The target is a DUF3168 domain-containing protein from Nocardiopsis.

Target sequence: MVAWLAERLPEVRVCTKLPAAERLREELPVVRVRRAPGGQSTHAGETTVLFELDALDTDPEVVWATTRAATEELVALSTRFYQNVLVDDVRLHSGPGQATHPDPELYRTFQIVRLASRSDG

Starting binder sequence: GPPRIRGEGSLKENLKILKKILKKYLSKKEAKKVIKEIKKNVNKDYYKHSMDFSNNYSVSILIDKLPSGRKLVMVSIFKNGKRVVLFIIKLPPQ

Predicted structure:
Amino acid sequence: MVAWLAERLPEVRVCTKLPAAERLREELPVVRVRRAPGGQSTHAGETTVLFELDALDTDPEVVWATTRAATEELVALSTRFYQNVLVDDVRLHSGPGQATHPDPELYRTFQIVRLASRSDG
Amino acid sequence: GPPRIRGEGSLKENLKILKKILKKYLSKKEAKKVIKEIKKNVNKDYYKHSMDFSNNYSVSILIDKLPSGRKLVMVSIFKNGKRVVLFIIKLPPQ
């Protein structure tokens, strides 16, 4: 997931952990990807995984453009073979929506994306 | 961090400024290729393209139609994979 998005969106800092506060603004726009609970996340029988995506920027229009780009490029994984996994379906599970961030100059969006991959059949 | 530059005015005016910025990093021919690619695709609601150039430079273009109806054009210049410029164009609704 992270590697695909980073490959497809070189203009976005894609990470699993936000840069430190003093460096964050230098790295914008940023998308943070984290695995979320609630999917079927067994390594041997994996059929679905949920991922949380946060987009951040000081410009709200850039945040929303970054949000849409992240969704579009992740959905493009659907029905593709990537890193020895057949990805059946990637779709928006919830959001995107505006969220808050402790720094008042940062705009943040939050969305959950569902990835389904082929399991032993 | 890398300079973030916001263009004002018409597409034509923004592209003149962008071309000057591109020429600081790319050859004249390479800069024209980026400008041409933007002009060709600016009417699309979503467009994403990356171009590799000499001396480990690359350029990424993102075009997106905002909910307001405005069009955002983001152009990033990279040296050795590190962004050195982010240029942002905001166009009025069509």

All structures and outcomes described here are model predictions, and none comes from an experiment.

## Step 1: Position 60

The predicted binding verdict for S60K is much worse than for the incumbent, the best design so far and at present the starting binder. The binder's Ser60, on its second strand, hydrogen-bonds to the target's Glu11. Lysine might seem a natural partner for glutamate, but the model cannot place this variant reliably. The longer side chain may not fit.

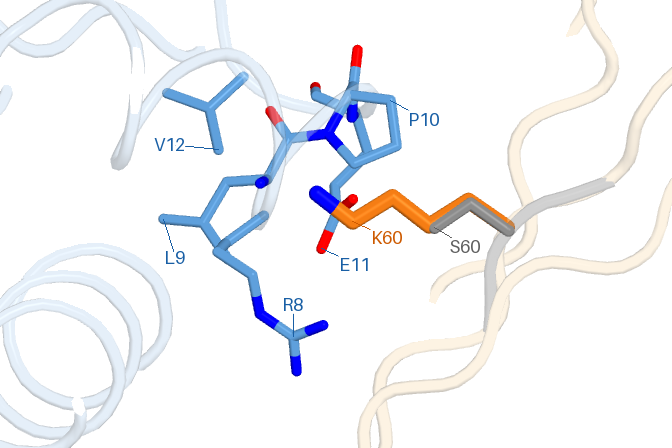
S60K laid onto the earlier design's pose near target Leu9, Pro10 and Glu11, with the old side chain gray, the new one orange and target residues blue. Only one of the repeated predictions is pictured each time, with dashes for its possible hydrogen bonds; the text follows the consensus of the predictions, so the two can differ.

## Step 2: Positions 1 and 48

Engineered into the incumbent, G1S+K48R is predicted to preserve binding. The binder's Ser1 rests against target Glu26, which glycine only grazed. On the first strand, Arg48 keeps lysine's salt bridge to target Glu11 and reaches Glu73 and the Arg8 backbone, but gives up Leu9. The binder's Tyr46 and Ser60 lose their hydrogen bonds, so gains and losses may cancel. Neither change is kept.

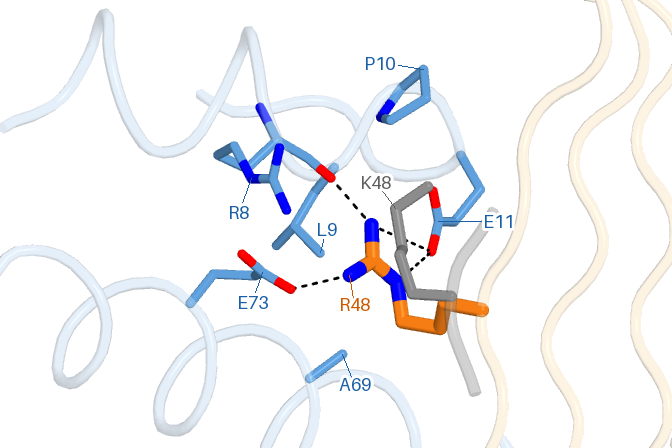
K48R near target Arg8, Leu9, Glu11 and Glu73.

## Step 3: Positions 64 and 90

The D64W+K90I variant is expected to bind less tightly than the incumbent. The binder's Asp64 lies against target Ala65 and forms a salt bridge with Arg68, while its Lys90 pairs with target Asp59 and Glu61. The variant has no dependable docked structure, so tryptophan's bulk and the loss of charged partners remain competing explanations.

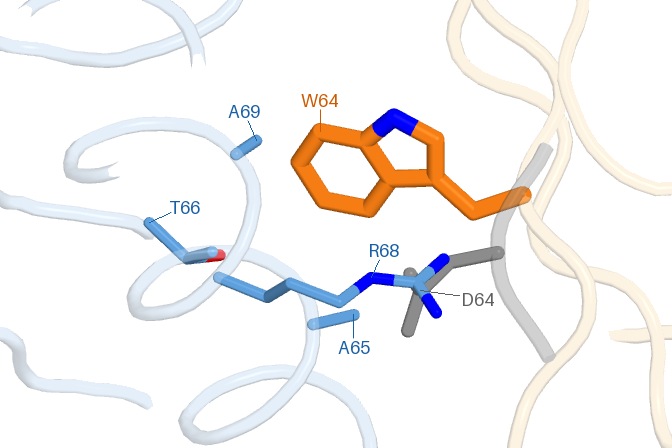
D64W near target Ala65, Arg68 and Ala69.

## Step 4: Position 74

Predicted binding strength for M74H is far lower than for the incumbent. The binder's Met74, on the third strand, makes a nonpolar contact with target Val62. The variant's placement is uncertain, but a rigid, polar ring plausibly suits this spot less well than flexible methionine.

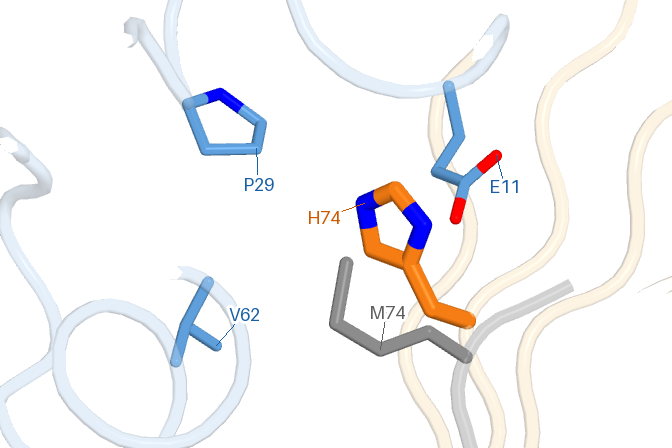
M74H near target Glu11, Pro29 and Val62.

## Step 5: Positions 1 and 70

For G1S+R70K, the predicted binding verdict is an improvement. The binder's Ser1 again settles against target Glu26. On the third strand, Lys70 retains arginine's salt bridge to target Glu61 and also lays its side chain against that residue. The closer fit may help, though the two changes cannot be separated here. Both enter the incumbent.

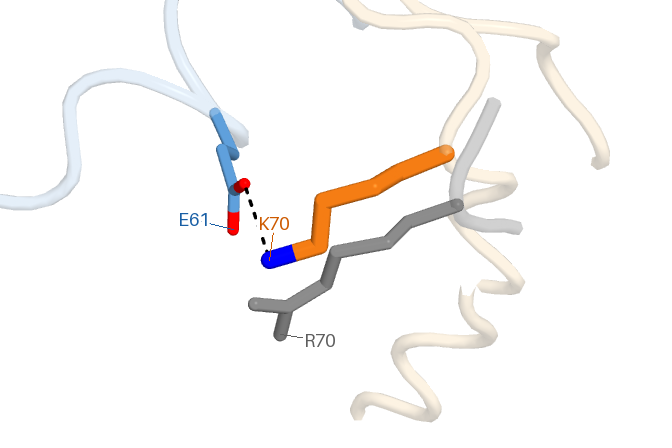
R70K beside target Glu61.

## Step 6: Positions 6 and 83

Introducing R6G+R83Q tightens modelled binding. The binder's Arg6 only brushed target Asp59, and glycine makes no lasting contact. On the fourth strand, Arg83 hydrogen-bonded to the backbone of target Glu11 and Leu28, whereas Gln83 simply leans on Glu11.

Elsewhere, the binder's Ser1 gains a hydrogen bond to the target's Glu26 backbone, and its Asp45 a salt bridge to target Arg68. The benefit may therefore be indirect. Both changes are carried forward.

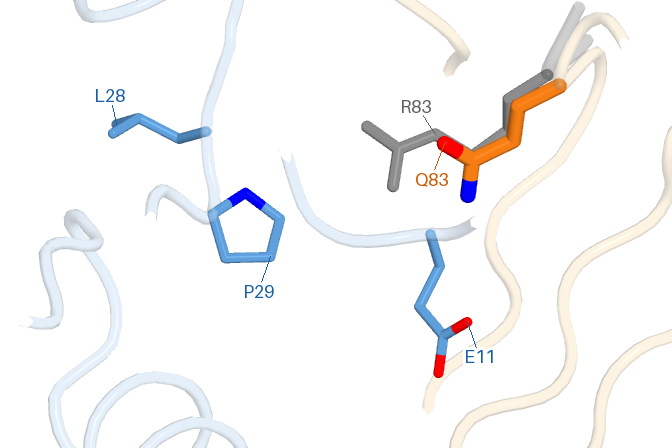
R83Q near target Glu11, Leu28 and Pro29.

## Step 7: Position 64

The D64V variant should, by prediction, bind more tightly than the incumbent. The binder's Val64 keeps aspartate's contact with target Ala65 and Arg68, although both Asp64's and Asp45's salt bridges to Arg68 disappear. The binder's Lys65 backbone gains a hydrogen bond to that arginine.

Valine favors strands and can nestle against alanine and the hydrocarbon stem of arginine, which probably outweighs the lost charge pairing. D64V joins the incumbent.

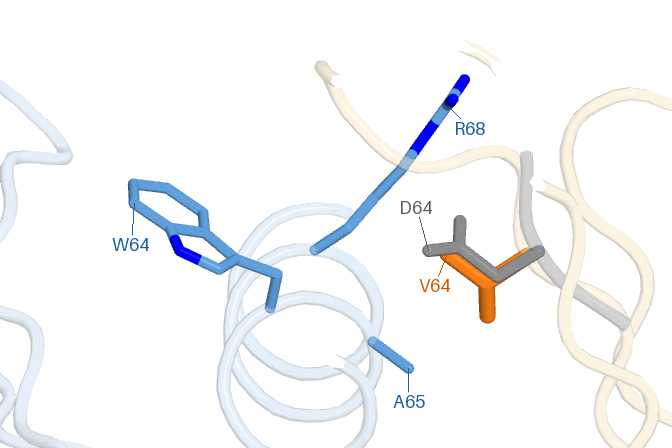
D64V near target Trp64, Ala65 and Arg68.

## Step 8: Positions 4 and 66

Computed binding strength for R4L+L66K falls far below the incumbent's. The binder's Arg4 reaches from a loop to form a salt bridge with target Asp57, and its Leu66 covers target Glu61, Trp64 and Ala65. The variant removes the bridge and puts a charge on a largely nonpolar patch. Either could be responsible, and the model finds no trustworthy arrangement to distinguish them.

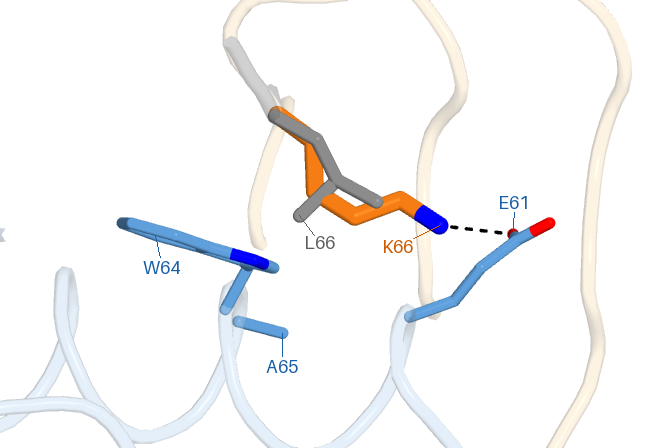
L66K near target Glu61, Trp64 and Ala65.

## Step 9: Position 46

With Y46R, the predicted binding verdict is sharply worse. The binder's Tyr46 spreads across Ala69, Glu72 and Glu73 of a target helix and hydrogen-bonds to Glu73. Arginine replaces all this with a salt bridge to Glu72, and the nearby binder Lys48 loses target Leu9 and Glu11. The ring's broad coverage appears to be worth more than the new charge pair.

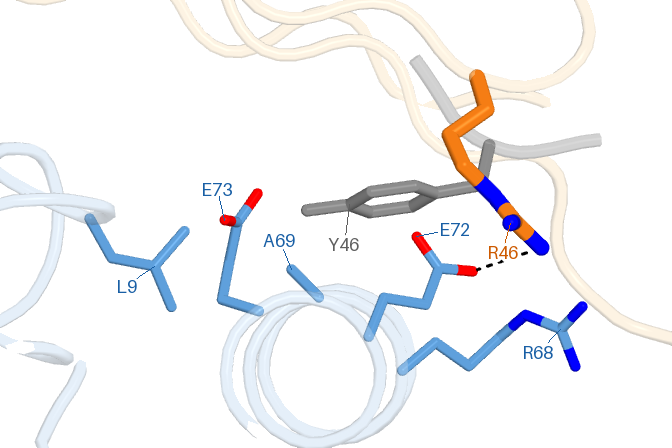
Y46R near target Ala69, Glu72 and Glu73.

## Step 10: Positions 4 and 67

Built into the incumbent, R4H+P67A loosens predicted binding. The binder's His4 offers target Asp57 a hydrogen bond in place of arginine's salt bridge. In another loop, Ala67 loses proline's contact with target Trp64. Either loss could matter, as could the binder's Phe78 and Gln83 slipping off target Glu11.

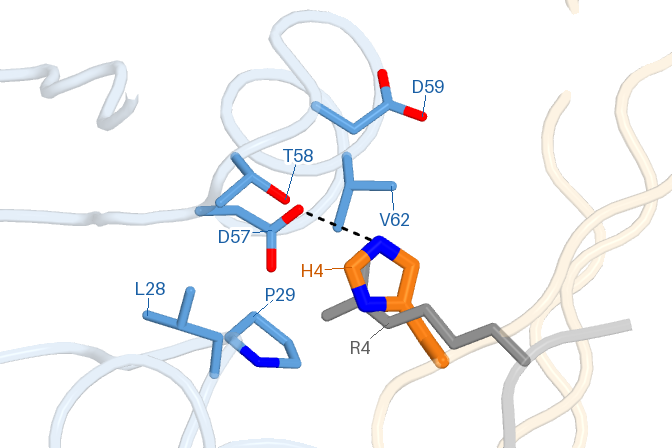
R4H near target Asp57, Thr58 and Asp59.

## Step 11: Positions 4 and 72

The R4K+L72E variant is expected to bind far less tightly than the incumbent. The binder's Lys4 preserves the salt bridge to target Asp57. On the third strand, Leu72 sat against target Glu61, Val62 and Ala65; glutamate loses Val62 and brings negative charge close to Asp59 and Glu61. Repulsion and lost nonpolar contact are the likelier causes, though neither change is tested alone.

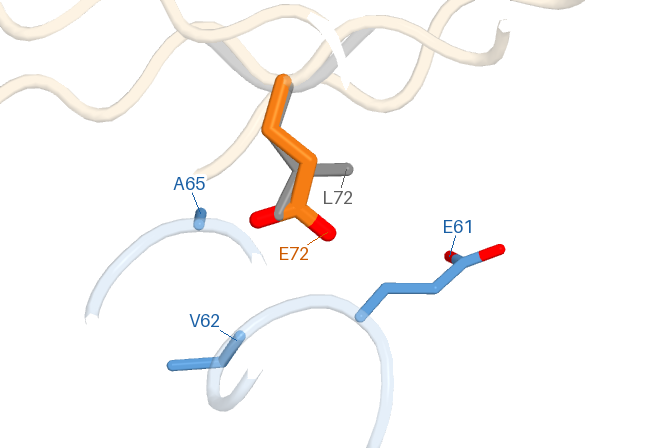
L72E near target Glu61, Val62 and Ala65.

## Step 12: Position 60

Predicted binding strength for S60G is about level with the incumbent, which stays. Glycine removes the binder's Ser60 hydrogen bond to target Glu11 at little apparent cost. This suggests that lysine's trouble in step 1 comes from what it adds, probably bulk, more than from the loss of serine.

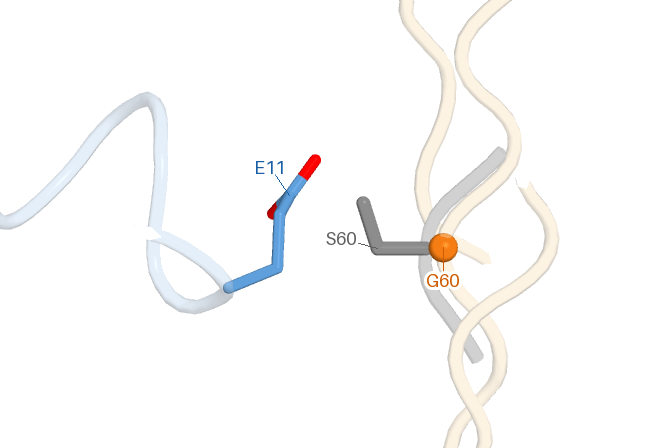
S60G beside target Glu11.

## Step 13: Positions 45 and 90

The computed binding verdict for D45N+K90R is steady. The binder's Asn45, like the aspartate before it, hardly reaches target Arg68. Its Arg90 maintains lysine's salt bridges to target Asp59 and Glu61, so either positive side chain seems to serve. The incumbent is unchanged.

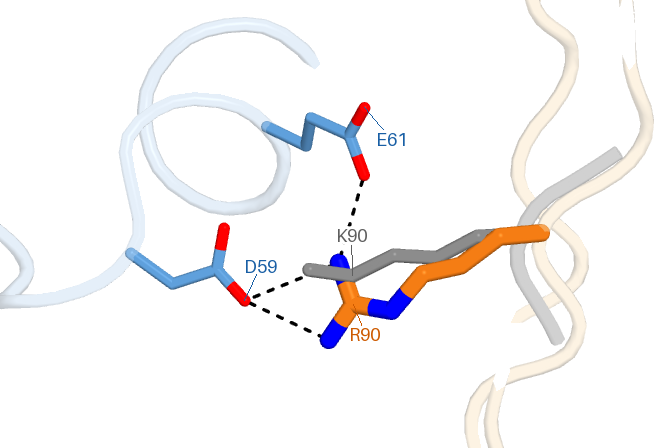
K90R near target Asp59 and Glu61.

## Step 14: Positions 1 and 50

Adding S1G+S50T preserves predicted binding, and neither change is adopted. The binder's Gly1 loses serine's snug contact with target Glu26 but keeps the backbone-to-backbone hydrogen bond, which needs no side chain. Neither serine nor threonine at binder position 50 engages the target consistently. Together with step 2, this hints that R70K contributes more than G1S in step 5.

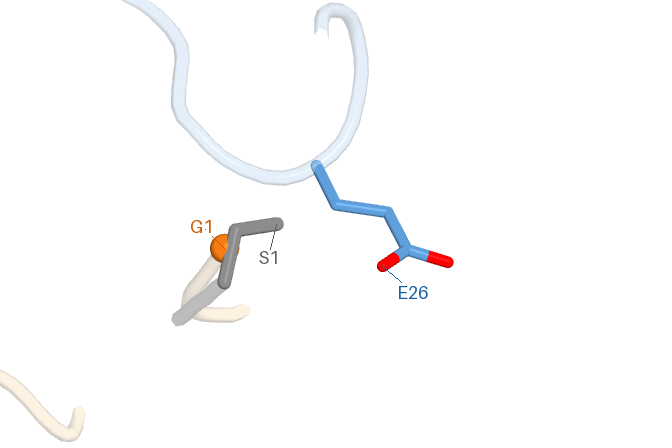
S1G beside target Glu26.

## Step 15: Positions 8 and 72

The E8D+L72K variant should bind less tightly than the incumbent, according to the model. Shortening the binder's Glu8 withdraws a like charge from target Glu61. Its Lys72 gains a salt bridge to Glu61 but loses leucine's contacts with target Val62 and Ala65, while its Lys90 lets go of target Asp59. Read alongside step 11, this suggests that position 72 needs nonpolar contact more than charge of either sign.

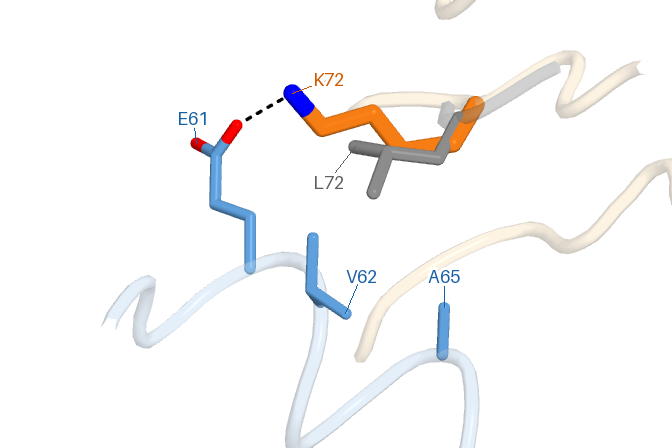
L72K near target Glu61, Val62 and Ala65.

## Step 16: Positions 10 and 64

Modelled binding strength for S10P+V64D is lower than for the incumbent. Binder position 10 has no stable target contact before or after. The binder's Asp64 restores the salt bridge to target Arg68, while its Ser1 loses the backbone hydrogen bond to target Glu26. The result agrees with step 7's preference for valine, although proline's effect on its loop may contribute.

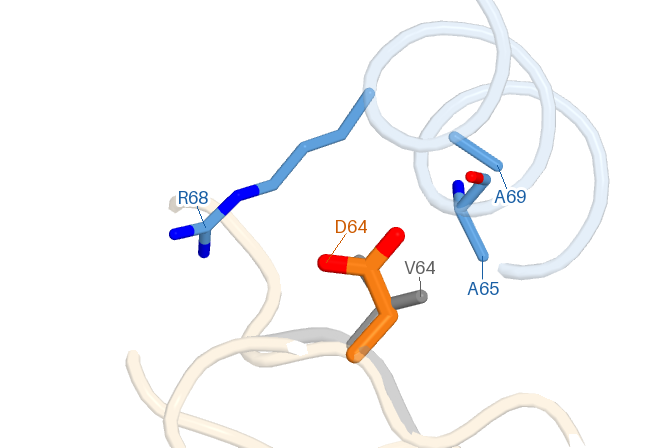
V64D near target Ala65, Arg68 and Ala69.

## What this target favors

The best design overall comes from step 7 and carries G1S+R6G+D64V+R70K+R83Q. It is predicted to bind far better than the starting design, with a confidently modelled interface.

Final binder sequence: SPPRIGGEGSLKENLKILKKILKKYLSKKEAKKVIKEIKKNVNKDYYKHSMDFSNNYSVSILIVKLPSGKKLVMVSIFKNGKQVVLFIIKLPPQ

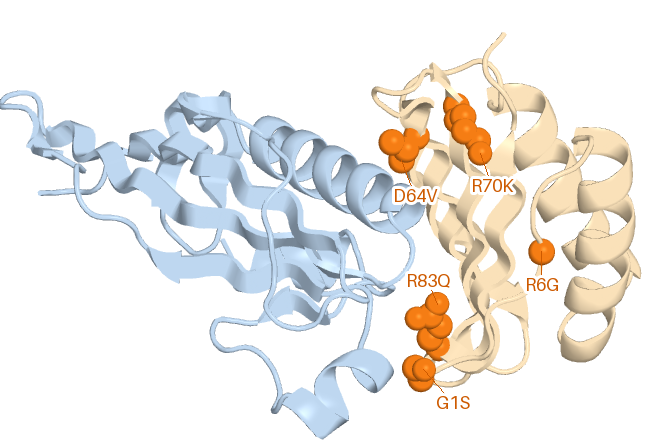
The final complex, with the target pale blue, the binder pale orange and side chains that differ from the start shown as orange spheres.

The predictions favor covering the target's helical surface from Glu61 to Glu73 with uncharged side chains. The clearest evidence supports the binder's Tyr46 over Ala69, Glu72 and Glu73, its compact Val64 against Ala65 and Arg68, and its Met74 near Val62. Binder Leu66, Pro67 and Leu72 also look worth keeping, though they are only changed in pairs with other positions.

Positive side chains suit the acidic residues around that surface: binder Arg4 for target Asp57, Lys70 for Glu61, lysine or arginine at 90 for Asp59 and Glu61, and either at 48 for Glu11. Binder position 60 does best small, while position 1 accepts serine or glycine.

The predictions argue against lysine at binder position 60, histidine at 74 and probably either charge at 72. Above all, they discourage trading a well-fitted aromatic or nonpolar side chain for a salt bridge.